The target was 5-carboxymethyl-2-hydroxymuconate isomerase, an enzyme from bacteria of the family Roseobacteraceae. The site on it consisted of one face of an alanine-rich helix, together with a neighboring patch where another helix ran out into a loop.

Target sequence: MPHLTLEHSAPLAESHDLQALCQALFDSLAALPEVPNPSSLKIRTIPCPVWVIGSEPSSFVHGTLLALPGRTDAQKAAMTAAVISTLSEFLPDVGSLSVNFGVLDAAYDKRTL

The binder was an antibody Fv made of heavy chain (HC) and light chain (LC) variable domains, with residues numbered sequentially along each chain rather than by an antibody scheme.

Starting binder: VH: QVQLQESGPGLVKPSETLSLTCTVSGFPVKSQGWHWVRQAPGKGLEWLGVIFPSGTVDYNTPFTSRLTISVDTSKNQFSLKLSSVTAADTAVYYCARSRSTYFDHWGQGTLVTVSS VL: EIVLTQSPDFQSVTPKEKVTITCRASQSVRKHLHWYQQKPDQSPKLLIKHASTLASGIPSRFSGSGSGTDFTLTINSLEAEDAATYYCQQGYDDPFTFGQGTKLEIK

Folding the sequences together gives this model.
Amino acid sequence: MPHLTLEHSAPLAESHDLQALCQALFDSLAALPEVPNPSSLKIRTIPCPVWVIGSEPSSFVHGTLLALPGRTDAQKAAMTAAVISTLSEFLPDVGSLSVNFGVLDAAYDKRTL
Amino acid sequence: QVQLQESGPGLVKPSETLSLTCTVSGFPVKSQGWHWVRQAPGKGLEWLGVIFPSGTVDYNTPFTSRLTISVDTSKNQFSLKLSSVTAADTAVYYCARSRSTYFDHWGQGTLVTVSS
Amino acid sequence: EIVLTQSPDFQSVTPKEKVTITCRASQSVRKHLHWYQQKPDQSPKLLIKHASTLASGIPSRFSGSGSGTDFTLTINSLEAEDAATYYCQQGYDDPFTFGQGTKLEIK
């Protein structure tokens, strides 16, 4: 049910092991009571070959964390805190790290094998 | 490498505001959850509240009207203000960092005595 | 609010003996039950996270078990340095709560 998309400055994929980062993010989120079913987590990266940010170093990662309705503000904040904490530990030299929580529509369907 | 250290006055008069600061080193305060926990002399541990990187706070119910937790990212600090104190607020105050749902780092604690 | 009840409140034990401390939650906390050691005039120290995972640097004589509502901390061969007060803590639901503590003394 939760989806985490990491948009990032493209050179990051050359300088860091993004698969290992996705696994670290998976583990951090799975360790929270706010994620009762870790098998439903889906995490991915999207490289941005063109970007501008207003600060230095000129590199970034922005996470969009989408999950179904029903969590309190504190529960959402615990999830975004886990994400930003993992990003910070893995990417100490990246200029901008951010994550936002978005609520999925209740009209959400999935099938798993 | 993560270290937390409480600072602030050790003596506060009744009805005044208790104010403490936790200085965080070795890790950015804009990540993880940052908590205050207290322990009255000879008693157990009591969770007061948390602030998250987003600025979202969550306070233990008895303290919601008196407690403010805030962050100063430029100093890598987070703070506690507890208003209208009484002798019942005499305690050792700890700042702590959470991971998942447990506290992996604690400050050394600072005794605050509420007395006339 | 989830109440954590520890047993016993106090225990006087002989070195090298096995010590068992229990923590019962008023409702399920799944695996979000953690154990801390606090020596006099010191801050709490994490021993066990998620019911059974040893925290970094903690001796293997400490172990934890349980899930849901019933949890156990075990010290397999008590050493003199283990004299302390032990707390369980849940972080499953707001507010985070602690057990009342179990004080261990060495005979």

In the starting model, the HC loops lay along the target helix from D73 to E89, while HC CDR3 and the LC met the patch around target A31 and P33. Each step tested a mutation against the parent sequence, meaning the best design up to that point. All the structures and effects described here came from computer models, and none was checked in the laboratory.

Step 1 made HC P53M in CDR2, where the proline had rested against target A81 and I84. The mutation was predicted to be strongly deleterious. The model could no longer place the binder with confidence, perhaps because a long, flexible methionine supplied neither the compact shape of proline nor its restraint on the loop.

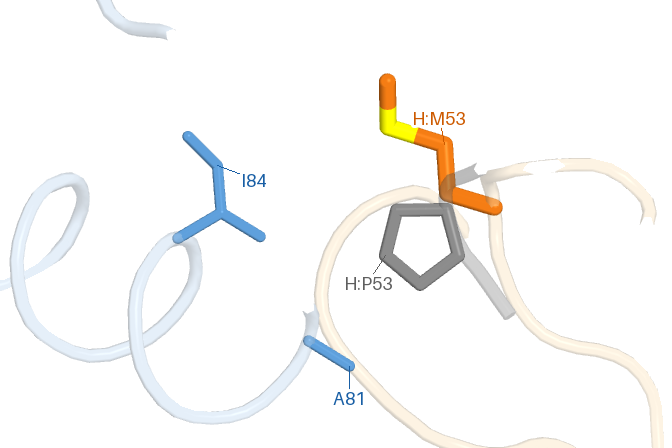
HC P53M, with the old side chain in gray, the new one in orange and target A81 and I84 in blue. In every panel, a dashed line is a polar contact in that particular model; the text goes by what most predictions agree on, which may be fewer bonds.

Next door, HC F52 lay across target A77 and A78, and step 2 tested HC F52V. The predicted effect was severely deleterious, and no reliable binding pose emerged. Alanines leave a helix face fairly flat, so a broad aromatic ring probably covered surface that valine could not reach.

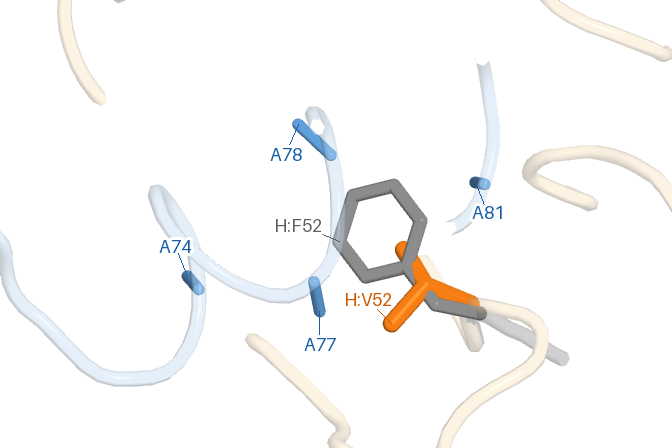
HC F52V laid onto the parent pose, beside target A74, A77, A78 and A81.

Step 3, HC T56M, replaced a CDR2 threonine that touched target D73 and A77. It was predicted to be highly deleterious. The position of the binder became uncertain, so there were no new contacts to interpret, though methionine may have been too long for a spot that a short polar residue had filled.

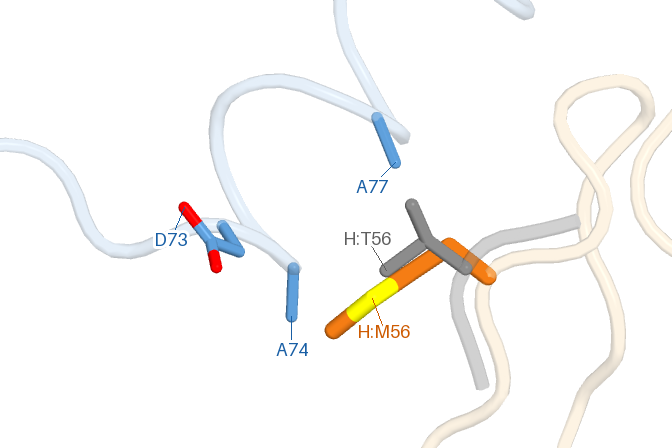
HC T56M near target D73, A74 and A77.

In CDR3, HC S100 sat against target A31 and hydrogen-bonded to its backbone. Step 4 introduced HC S100D, which was predicted to be strongly deleterious and left no trustworthy pose. A serine hydroxyl can donate a hydrogen bond to a backbone carbonyl. A charged aspartate cannot, and it may have been repelled there instead.

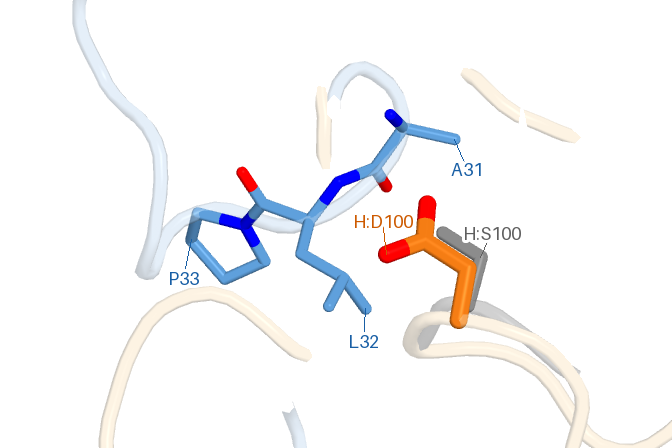
HC S100D laid onto the parent pose, beside target A31, L32 and P33.

Step 5 turned to CDR1 with HC S31P, at a serine that leaned on target S85. The prediction was a large deleterious effect, with no dependable placement of the binder. Proline removes both the hydroxyl and the backbone NH and restricts backbone angles, any of which might have disturbed this loop.

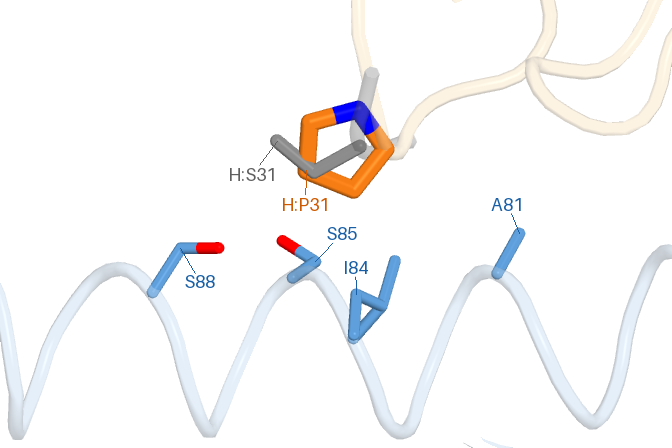
HC S31P facing target A81, I84, S85 and S88.

Step 6 changed the same serine, still next to target S85, by HC S31T. This mutation was predicted to be beneficial and entered the parent sequence. Threonine kept the S85 contact, and hydrogen bonds appeared from HC Q32 to target E89 and from LC R30 to the backbone of target P36. Adding a methyl group while retaining the hydroxyl may have seated the loop better, with effects that spread across the interface.

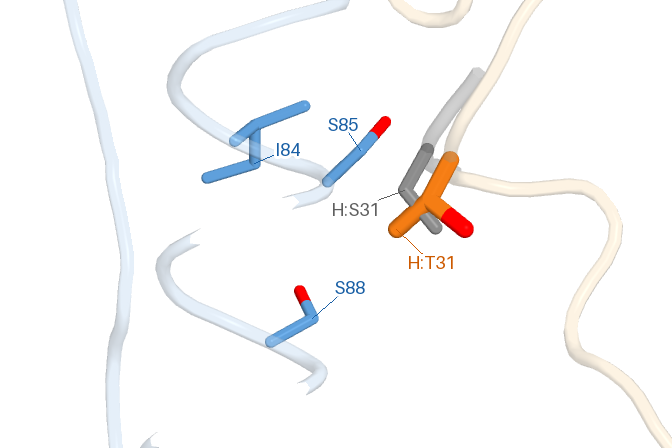
HC S31T alongside target I84, S85 and S88.

LC D94, in CDR3, had made no consistent contact with the target. Step 7 replaced it through LC D94Y, a change predicted to be beneficial and carried forward with HC S31T. The tyrosine reached target A74, as did HC F52. Meanwhile HC T31 left target S85, and HC Q32 traded its packing and backbone hydrogen bond there for a different hydrogen bond to the same serine. A large, uncharged ring plausibly suited the alanine surface better than a short carboxylate.

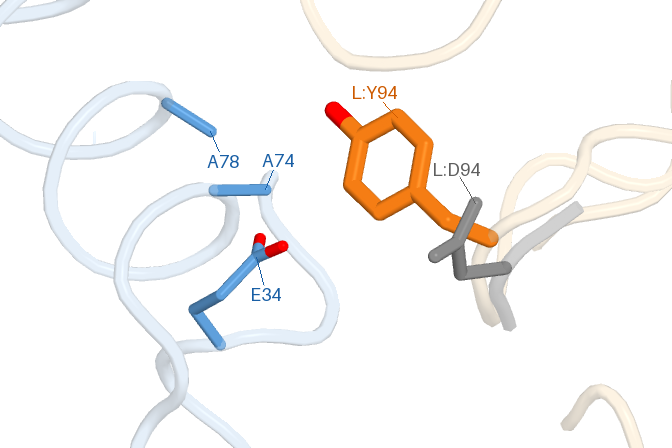
LC D94Y with target E34, A74 and A78.

Step 8 was HC T101F, at a CDR3 threonine that rested on target P33. The model predicted it to be severely deleterious. Phenylalanine retained P33 and added target A78, but HC F52 lost target A74 and HC S100 lost its hydrogen bond to target A31. The bulky ring seemed to gain its extra contact by displacing its neighbors.

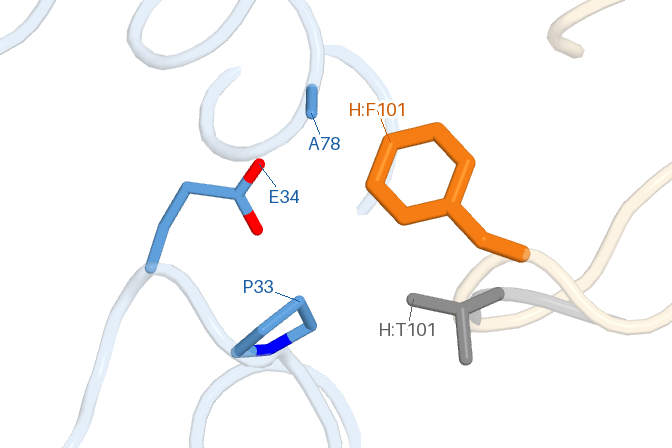
HC T101F among target P33, E34 and A78.

In the parent sequence, HC T31 now lay against target S88. Step 9, HC T31G, removed that side chain and was predicted to be deleterious. Glycine only grazed target A81, I84 and S85, suggesting that the position needed some substance to meet the helix. A more flexible loop may also have contributed.

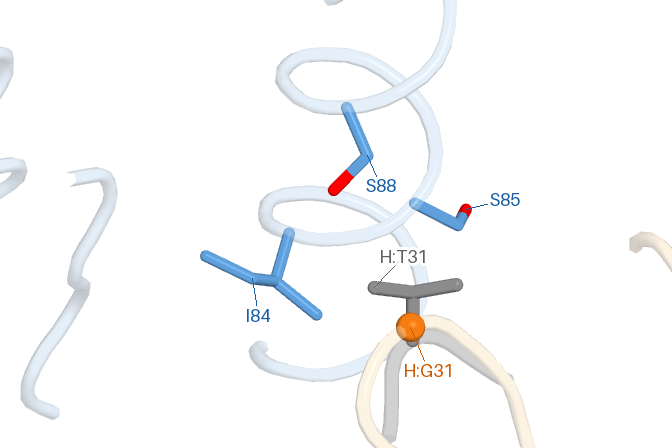
HC T31G opposite target I84, S85 and S88.

Step 10 tested HC F52V in the updated parent sequence, where the ring spanned target A74, A77 and A78. The mutation was again predicted to be strongly deleterious, and the model settled on no convincing pose. Apparently the mutations adopted in between could not make up for the missing ring.

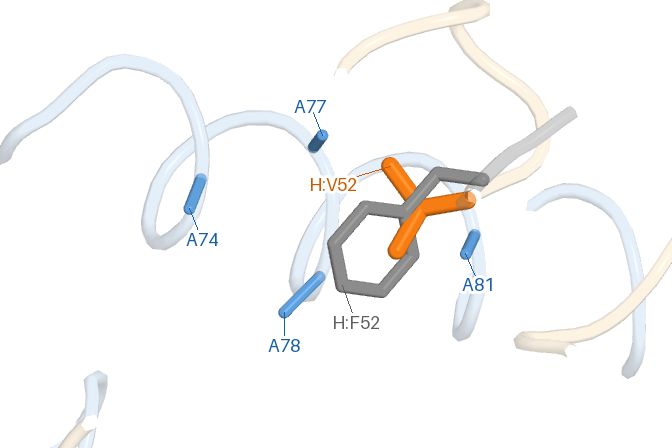
HC F52V superimposed on the parent pose, with target A74, A77, A78 and A81.

With HC T101I, step 11 revisited the threonine on target P33. A deleterious effect was predicted, though a smaller one than for phenylalanine. Isoleucine still touched P33, so the contacts did not explain the decline. Taken together, the two variants suggested a preference for a small or polar side chain here.

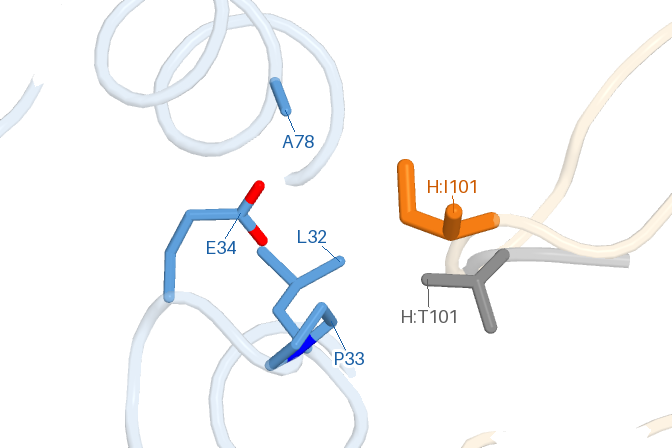
HC T101I near target L32, P33, E34 and A78.

Step 12 made HC S100G, at the serine that touched target A31 and bonded to its backbone. This was predicted to be deleterious. Glycine gave up both interactions and merely brushed target L32. As with aspartate, the loss of the hydroxyl was a likely cause, and glycine may have cost less because it brought no charge.

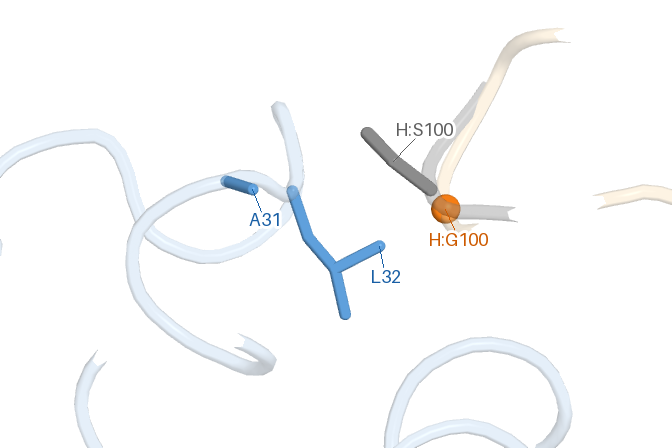
HC S100G beside target A31 and L32.

LC H32, in CDR1, was nestled against target L32 and P33 when step 13 introduced LC H32F. The predicted outcome was highly deleterious. The binder shifted, leaving the phenylalanine on target P33, E34 and Q75. HC T31 picked up target I84 and S85, and HC S100 bonded to target E34, but HC F52 came off target A74 and A78, and HC P53 came off target A81. The larger, nonpolar ring probably favored an orientation that sacrificed the fit of HC CDR2 on the helix.

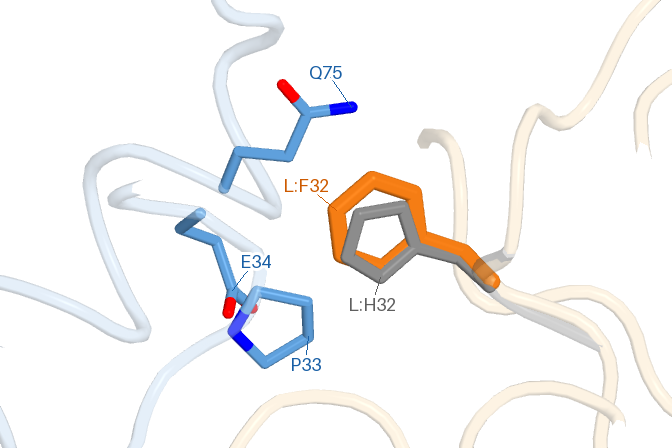
LC H32F with the old binder laid onto the new pose, near target P33, E34 and Q75.

Step 14, HC P53L, returned to the proline on target A81 and I84. Leucine was predicted to be strongly deleterious. It made no lasting contact with the target, and HC F52 gained target A81 while losing A74. Since methionine had also fared badly, hydrophobicity alone seemed insufficient, and the proline ring was probably shaping the loop.

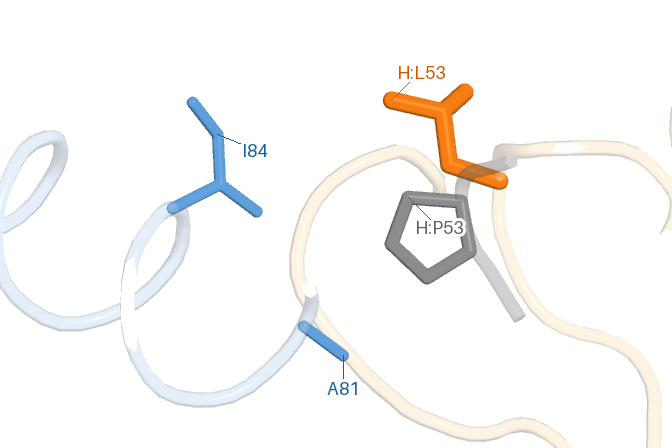
HC P53L facing target A81 and I84.

In step 15, HC F52I replaced the ring covering target A74, A77 and A78. The change was predicted to be severely deleterious, and the binding pose was left unresolved. Isoleucine is larger than valine but is likewise branched near the backbone, and neither appeared able to stand in for a flat aromatic face.

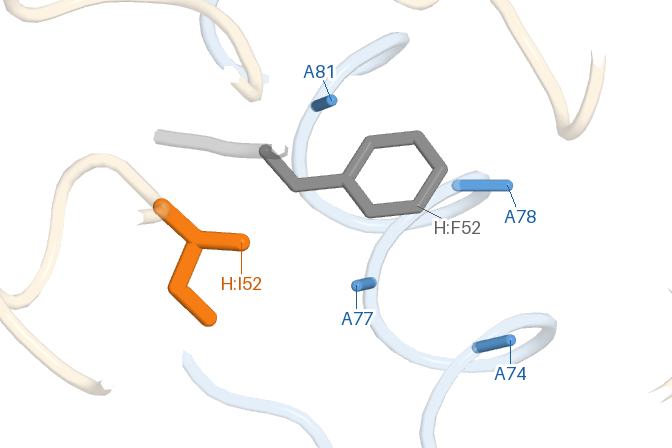
HC F52I next to target A74, A77, A78 and A81.

Step 16 made HC G33I, at a CDR1 glycine with no regular target contact. It was predicted to be beneficial and was kept. Isoleucine settled onto target A81, although HC Q32 lost its hydrogen bond to target S85. Filling open space above the alanine with a nonpolar side chain likely outweighed that loss.

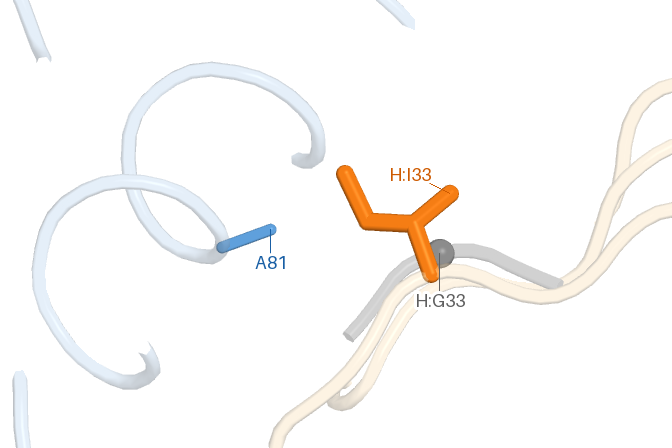
HC G33I opposite target A81.

The best design overall thus combined HC S31T, HC G33I and LC D94Y. It was predicted to be far better than the starting binder, and its interface was modelled with confidence.

Final binder: VH: QVQLQESGPGLVKPSETLSLTCTVSGFPVKTQIWHWVRQAPGKGLEWLGVIFPSGTVDYNTPFTSRLTISVDTSKNQFSLKLSSVTAADTAVYYCARSRSTYFDHWGQGTLVTVSS VL: EIVLTQSPDFQSVTPKEKVTITCRASQSVRKHLHWYQQKPDQSPKLLIKHASTLASGIPSRFSGSGSGTDFTLTINSLEAEDAATYYCQQGYDYPFTFGQGTKLEIK

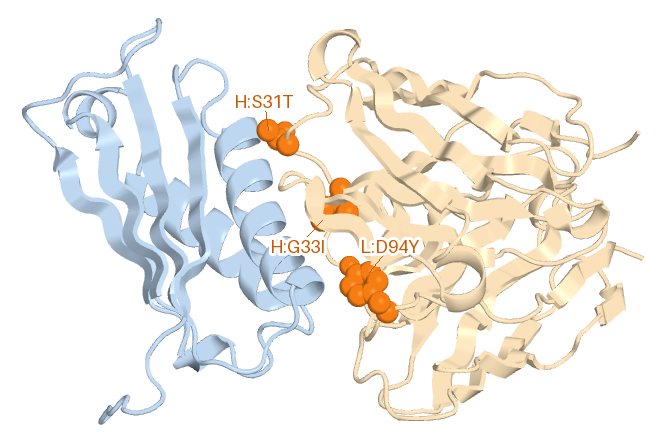
The final complex, with the target in pale blue, the binder in pale orange and the side chains from HC S31T, HC G33I and LC D94Y as orange spheres.

Across the series, the predictions favored close, mostly nonpolar coverage of the target's alanine-rich helix. That meant an aromatic ring at HC 52 over target A74, A77 and A78, proline at HC 53 on A81 and I84, and isoleucine at HC 33 on A81. Compact threonines at HC 31 and HC 56 flanked this core. Tyrosine was preferred to aspartate at LC 94, though its A74 contact did not persist in the final model. At the far end of the helix, target E89 met HC F27 and formed a salt bridge with HC R99, neither of which was varied.

Around target A31 to P33, the predictions favored modestly sized polar residues: serine at HC 100 to bond to the backbone, threonine at HC 101 and histidine at LC 32. They disfavored larger hydrophobic groups at HC 101 and LC 32, aspartate or glycine at HC 100, proline or glycine at HC 31, branched aliphatic residues at HC 52, and longer side chains at HC 53 and HC 56. Substantial added bulk was predicted to help only where the original residue had not been engaging the target.